# Tuning a nanobody against an Acidovorax DUF6968 protein

The target was a DUF6968 domain-containing protein from unclassified Acidovorax: MATSSFIAYRSIYAVSQDGGSRMVCLSIGAPYQMSQDEWACAVGLSGLHENLHDIHAADSWQALQLAAQFIRKLLGYFVEEGGKLYWPSPDVEIALQELFPYTTGPRNGP

The starting nanobody, numbered sequentially: QVQLVESGGGLVQAEGSLRLSCLVSGDTSSAVFMGWYRQAPGKQREFVARIYSRGRTSYADSVRGRFTISKDNSKKTLYLQMGSLQPEDTAVYYCRLVGNYDYWGQGTQVTVSS

Predicted starting complex, target first:
């Protein structure tokens, strides 16, 4: 687990296409200011990707939003290559929307 | 800014071999992986091969055992060694870098004749 600087975290179970399995910890740190016009936000996917670089943006809101989207993006690539994501118990496969629910403007469905 | 420039495409006979290169310029310190995708006429772009910054590789089932992805960090170049080529491998091949920002190359044509 990362330090107490996390503002959100959760564990999931990942199984690679070749059968390797592991616990993965998703984490997002509090956005912090680098300079007058630059903010950063720590991201983690420990167990799948170590030592990810902080996400940079013009303000704290954008940094936080991009951090979450980055985690979703990397998990999406893991699934693209044949990986599967599961809740730790029961072993139910995760659809990425379950981890990253959000509302966009008016919808007309699929 | 990152730029990706593919080369090495061309016409090759079935069962032949070809090596694609992707020259990388710019700051890649945040890269999580690089890879190759391809798009045949009338089809969606599809994943071919991927190499992560720490060296792990992954391949689409259709190319496993025939293609090998590799990189040379000193030359800032990503490679795709393609063997046992078949007409179904005909496509435009694109280099991709994924990290804090994502990049595509402009593509290189590979045509496999029977």
């Amino acid at each position: 687990m990362a330090t107490s600087s996390f503002i959100a975290y959760r564990s999931i179970y990942a199984v690679s296409q070749d059968g390797g399995s592991r616990m993965v910890c998703l984490s997002i740190g509090a956005p912090y200011q680098m300079s007058q016009d630059e903010w950063a936000c720590a991201v983690g996917l420990s167990g799948l990707h170590e030592n990810l670089h902080d996400i940079h943006a013009a303000d704290s809101w954008q940094a936080l939003q991009l951090a979450a989207q980055f985690i979703r993006k990397l998990l999406g690539y893991f699934v693209e290559e044949g990986g599967k994501l599961y809740w730790p118990s029961p072993d139910v496969e995760i659809a990425l929307q379950e981890l990253f629910p959000y509302t966009t403007g008016p919808r007309n469905g699929p | 800014q990152v730029q990706l420039v593919e080369s090495g495409g061309g016409l090759v006979q079935a069962e032949g071999s070809l090596r694609l290169s992707c020259l990388v310029s710019g700051d890649t310190s945040s890269a999580v992986f690089m890879g190759w995708y391809r798009q045949a006429p009338g089809k969606q772009r599809e994943f071919v091969a991927r190499i992560y910054s720490r060296g792990r590789t992954s391949y689409a089932d259709s190319v496993r055992g025939r293609f090998t992805i590799s990189k040379d960090n000193s030359k800032k170049t990503l490679y795709l060694q393609m063997g046992s080529l078949q007409p179904e491998d005909t496509a435009v091949y694109y280099c991709r870098l994924v990290g804090n920002y994502d990049y595509w190359g402009q593509g290189t044509q590979v045509t496999v004749s029977s």

All structures and binding effects described here were computed, and none was measured.

## CDR2 and the target's E81

The nanobody mutant R50->Y/Y52->V/N100->V ranked far lower than the starting design. R50 had formed salt bridges with target E80 and E81, Y52 had hydrogen-bonded to E81, and N100 to the backbone of target D54. The mutant could not be placed reliably on the target. Losing so much polar pairing at once may explain that, but no single mutation could be blamed.

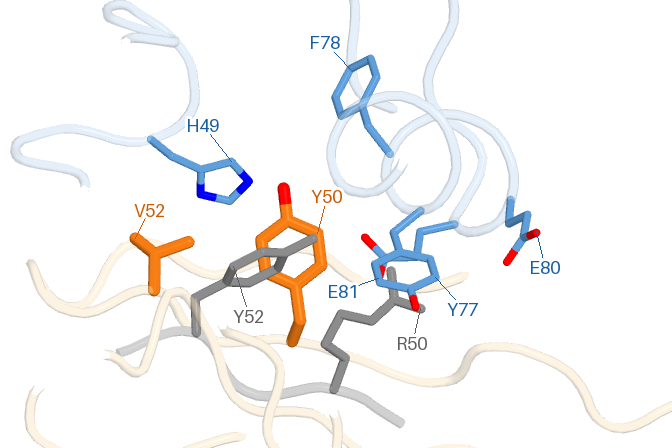
R50->Y and Y52->V near target Y77, E80 and E81, with old side chains in gray, new ones in orange and target residues in blue. Throughout, dashed lines are the polar contacts of just the one model drawn; a bond that most other predictions lack is treated as absent in the text.

S58->A was predicted to be advantageous and became the incumbent, the best design so far and the parent of the next mutant. Serine had hydrogen-bonded to target E81, whereas alanine simply rested against it. The hydroxyl was probably dispensable because binder R50, Y52 and R56 already gave that glutamate polar partners.

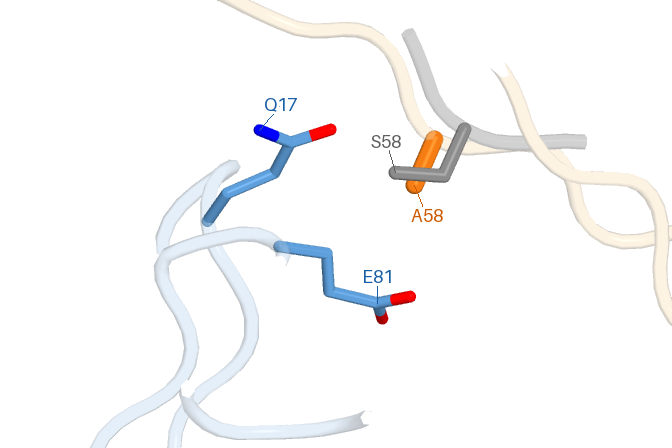
S58->A beside target Q17 and E81.

## The CDR loops around target H53 and Y77

Predicted binding was stronger with N100->H/Y101->N, and both mutations were carried forward. In CDR3, N100 had bonded to the backbone of target D54. Histidine bonded to the backbone of H53 instead and laid its ring against H53, I55 and F70, although binder S30 lost its packing with H53. Position 101 made no lasting contact either way, so H100 was the likelier contributor, though it was not tested separately.

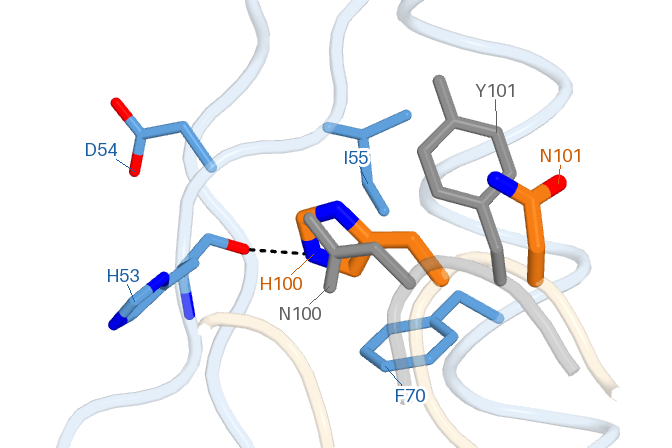
N100->H and Y101->N with target H53, D54, I55 and F70.

S30->N/R50->N/R54->S ranked higher again and became the new incumbent. In CDR1, N30 hydrogen-bonded to target H53, which serine had only grazed. N50 traded arginine's salt bridges and contacts with target Y77 for a hydrogen bond to E81, and position 54 lost only faint contacts. Binder V32 gained packing with target L52, and binder R96 with Y77, while binder R56 came near the like charge of target R22. A closer overall fit may have outweighed the lost salt bridges, but the credit could not be divided.

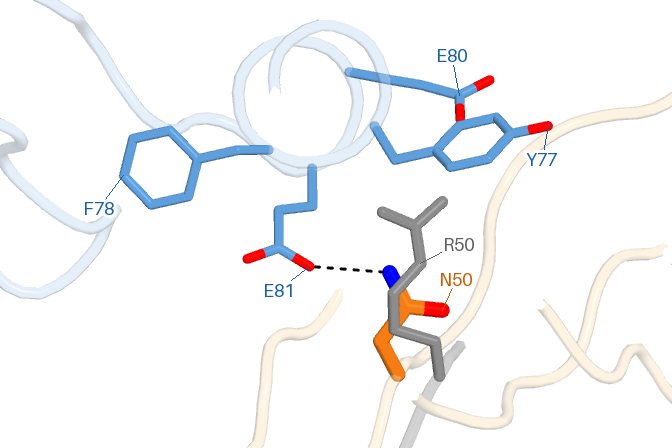
R50->N among target Y77, F78, E80 and E81.

S29->T/T57->R/R96->T was predicted to be harmless, but with no gain the incumbent stayed. Position 29 bonded to target H53 through its backbone, which threonine could do equally well, and position 57 only brushed target Q17 before and after. T96 lost arginine's hydrogen bond and packing with target Y77, suggesting that these contributed little.

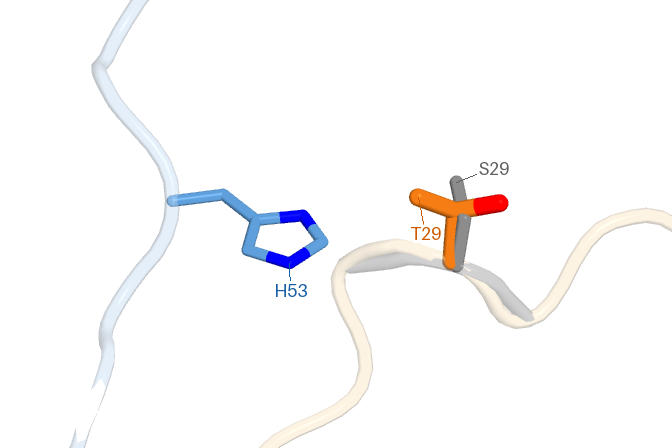
S29->T next to target H53.

N30->G/V32->F/H100->E was predicted to destabilize the complex severely. N30 had bonded to target H53, V32 had nestled among H49, L52 and L74, and H100 had covered H53, I55 and F70. No dependable binding arrangement emerged. Phenylalanine may have been too large for valine's space, and glutamate ill-suited to a partly hydrophobic patch, but these remained guesses.

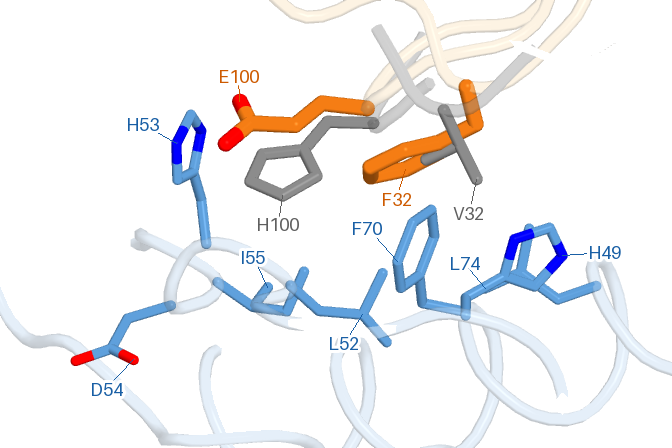
H100->E and V32->F with target H49, L52, H53, I55, F70 and L74.

With N50->Y/R96->I, the ranking was essentially unchanged and the incumbent was kept. Y50 replaced the hydrogen bond to target E81 with packing against Y77 and E81. I96 still touched Y77 but could not hydrogen-bond to it. Nonpolar contact seemed an adequate substitute in this pairing.

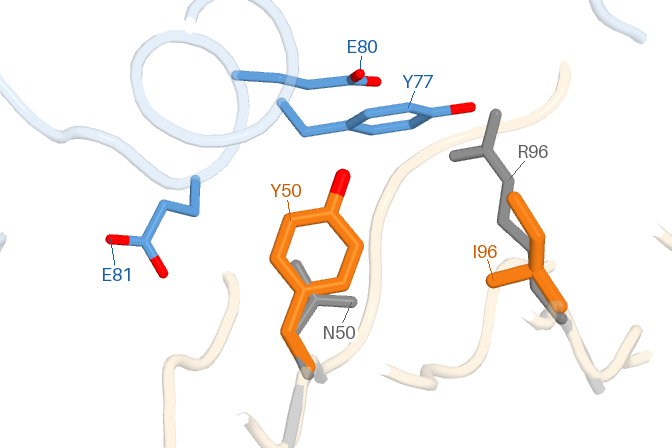
N50->Y and R96->I around target Y77, E80 and E81.

## From target K73 across to Q17

D102->G was predicted to be damaging. This CDR3 aspartate had formed a salt bridge with target K73 and a hydrogen bond with Y77, lying against both. Glycine kept none of that. The backbone bonds from binder G99 and H100 to K73 also disappeared, as did binder N30's bond to target H53. Aspartate therefore seemed to hold the neighboring loop in place as well as pairing with the lysine.

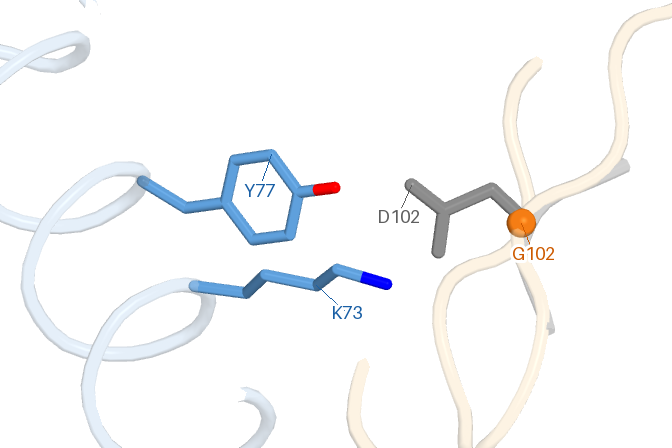
D102->G opposite target K73 and Y77.

Y59->V was predicted to be tolerated, without displacing the incumbent. This CDR2 position hydrogen-bonded to target Q17 through its backbone. Valine preserved that bond, which probably explains why the ring could be spared.

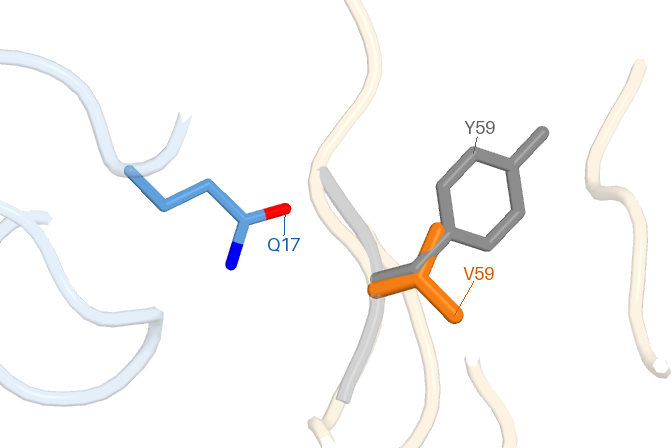
Y59->V beside target Q17.

## CDR3 at target F70 and CDR2 at the glutamates

Predicted binding was much weaker with G99->L/H100->L. Both positions kept their backbone bonds to target K73, but L100 retained only F70 from histidine's side-chain contacts, losing H53 and I55. Binder S29 also lost its backbone bond to H53. Leucine cannot supply histidine's side-chain hydrogen bond, a plausible cost, though replacing the flexible glycine may also have strained the loop.

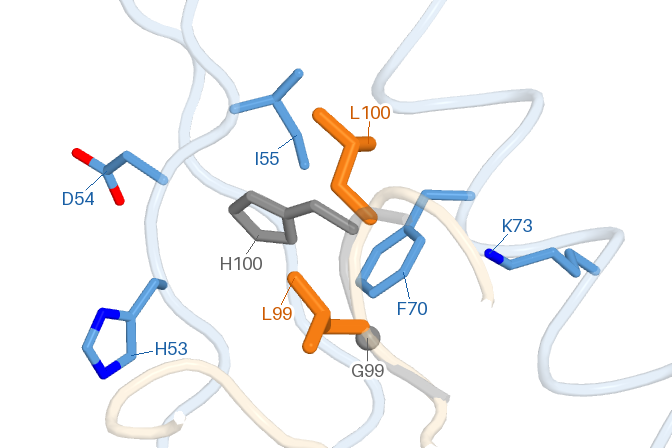
H100->L and G99->L near target H53, I55, F70 and K73.

N50->R/H100->N, which restored two starting residues, ranked lower than the incumbent. R50 recovered its salt bridges with target E80 and E81, while N100 returned to the D54 backbone and left H53, I55 and F70. Binder V32 lost target L52, and binder R96 and D102 each loosened their hold on Y77. The recovered salt bridges apparently did not make up for these losses.

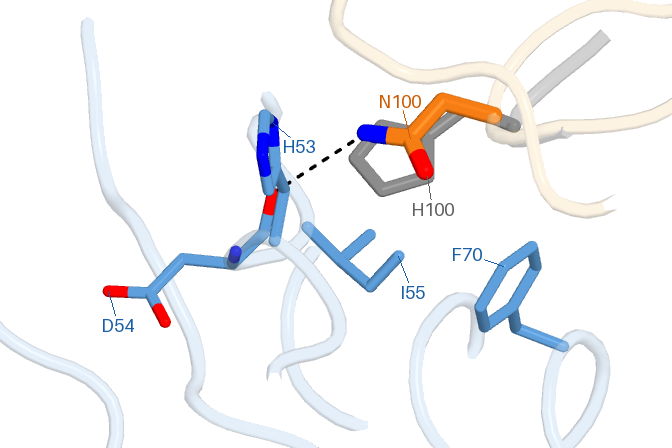
H100->N with target H53, D54, I55 and F70.

N30->V/T57->K/A58->L was predicted to be harmful. V30 touched target H53 without asparagine's hydrogen bond, and K57 found no stable partner. L58 reached beyond target E81 to Q17 and D18, while binder Y52 lost its packing with E81 and binder R56 its salt bridge. The larger leucine may have crowded those neighbors away from the glutamate.

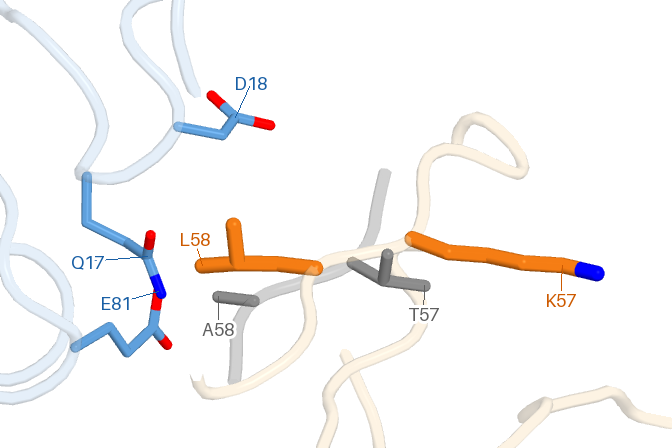
A58->L and T57->K near target Q17, D18 and E81.

N50->Y/D102->E ranked far lower. Y50 lay against target Y77 and E81 and bonded to E80, and E102 reproduced aspartate's contacts with K73 and Y77. Binder N30 exchanged its hydrogen bond to target H53 for packing. These contacts did not explain so large a drop. Because Y50 had been tolerated alongside I96, suspicion fell on the longer glutamate or on this particular combination.

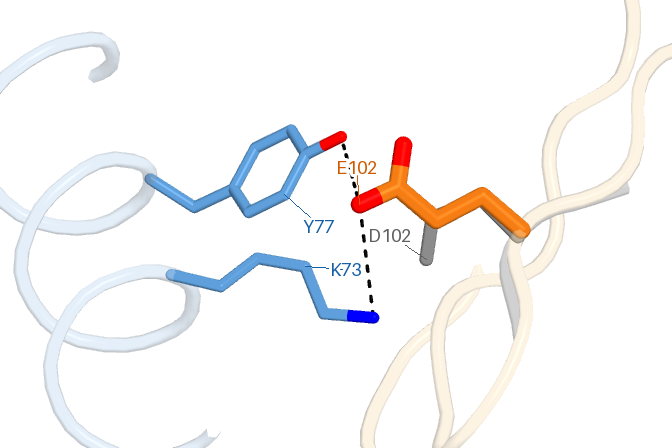
D102->E opposite target K73 and Y77.

## CDR1 and its neighbors

S29->Q/H100->L was predicted to be highly damaging. Q29 lost the backbone bond to target H53 and hardly reached that residue. L100 kept only F70, giving up H53, I55 and the backbone bond to K73. Both mutants carrying L100 had thus lost bonds to H53 from CDR1 and CDR3, hinting that the loops depended on each other there, although leucine was never tested alone.

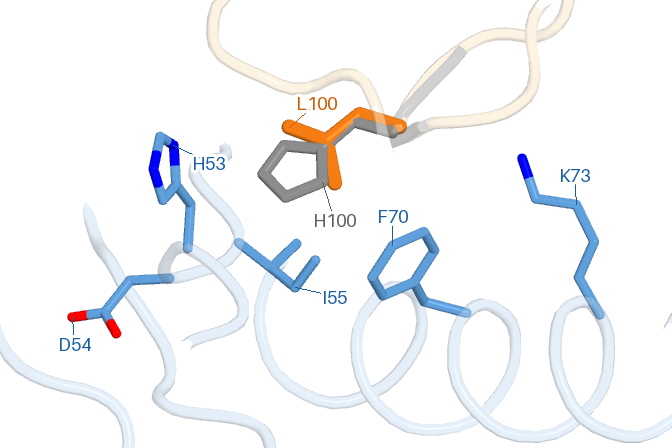
H100->L near target H53, I55, F70 and K73.

Predicted binding weakened with N30->Y/A58->L/R96->M. Y30 leaned on target H53 without a hydrogen bond, and M96 lost target Y77. L58 touched target D18 and E81, and once more binder Y52's packing and R56's salt bridge with E81 vanished. The repetition supported crowding at position 58, but both L58 mutants had also lost N30, so the cause stayed uncertain.

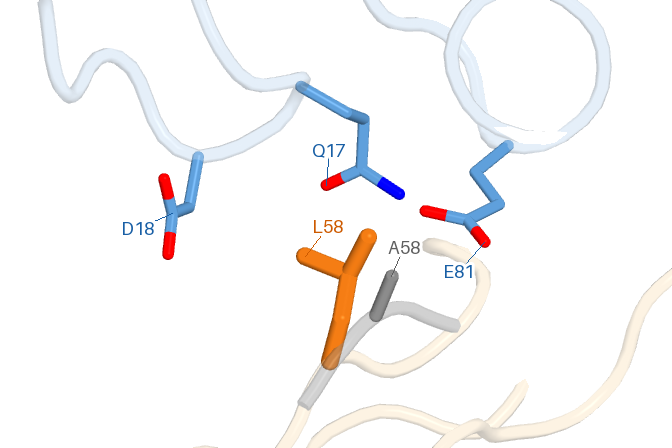
A58->L near target Q17, D18 and E81.

H100->Y ranked lower. Tyrosine kept contact with target I55 and bonded to the backbone of H56, but lost histidine's contacts with H53, F70 and K73. An aromatic ring was evidently not enough. Histidine's smaller size and the placement of its ring nitrogens probably suited this site better.

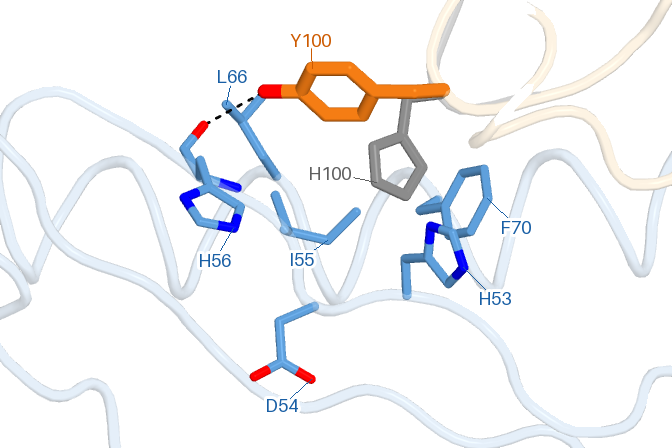
H100->Y among target H53, I55, H56, L66 and F70.

F33->P/R96->H/V98->L was predicted to destabilize the complex greatly. All three original residues had lain against target Y77, and F33 against H49 too. The mutant yielded no trustworthy model of the complex. Proline may have distorted CDR1 besides removing a ring, but the effects of the three mutations could not be separated.

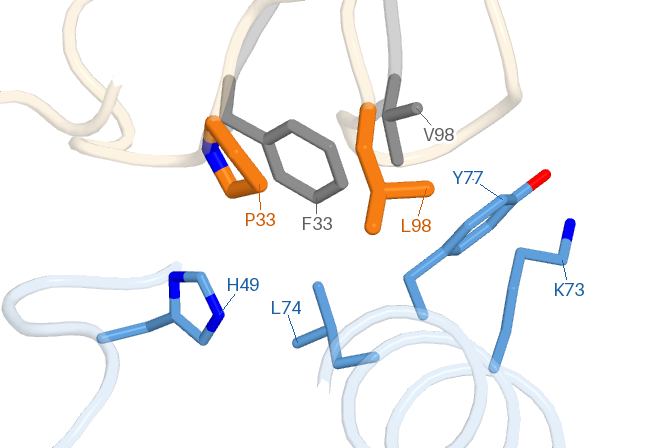
V98->L and F33->P near target H49, K73, L74 and Y77.

F33->L/N50->W was predicted to be harmful. L33 kept target Y77 but lost H49, while W50 spread over Y77, E80 and E81 without asparagine's hydrogen bond. Binder N30 lost its bond to target H53, and binder V32 and R96 lost packing with L52 and Y77, respectively. The smaller leucine, the bulky tryptophan or both may have shifted the fit.

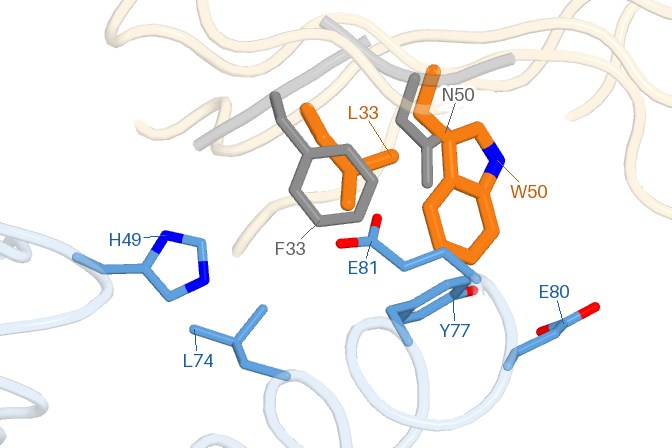
N50->W and F33->L with target H49, L74, Y77, E80 and E81.

## What the target wants

The best design carried S30->N/R50->N/R54->S/S58->A/N100->H/Y101->N. It ranked far higher than the start, and its interface was predicted with moderate confidence.

Its sequence was: QVQLVESGGGLVQAEGSLRLSCLVSGDTSNAVFMGWYRQAPGKQREFVANIYSSGRTAYADSVRGRFTISKDNSKKTLYLQMGSLQPEDTAVYYCRLVGHNDYWGQGTQVTVSS

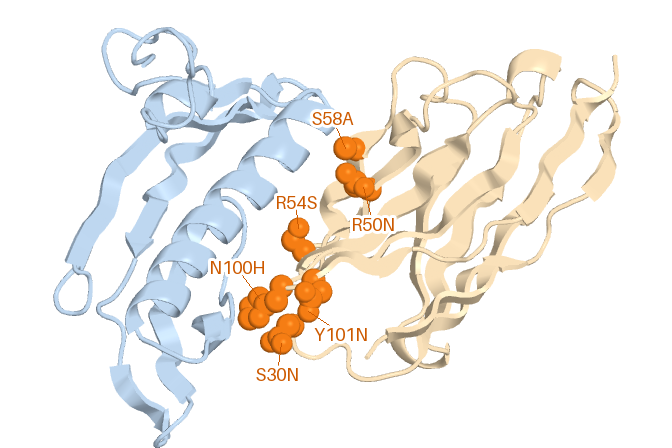
The final complex, with the target in pale blue, the binder in pale orange and side chains that differ from the start as orange spheres.

The predictions favored a CDR3 with histidine at 100, bonding to the target's H53 backbone and covering I55 and F70, and aspartate at 102, pairing with target K73 and Y77. Single mutations supported both. In CDR1 they favored a compact polar residue at 30 facing target H53, on evidence from combined mutations. Hydrophobic binder residues V32, F33 and V98 covered target H49, L52, L74 and Y77, though none was tested alone.

Around target E81, the predictions favored a small alanine at binder position 58, with Y52 and R56 as polar partners, while framework Y37 bonded to E80. Position 50 needed no positive charge: asparagine served, as did tyrosine in one combination. Positions 57, 59 and 96 appeared permissive.

The changes to avoid, by these predictions, were glycine at 102 and tyrosine at 100. Less certainly, they included leucine at 58 or 100, glutamate at 102, and replacing V32 or F33.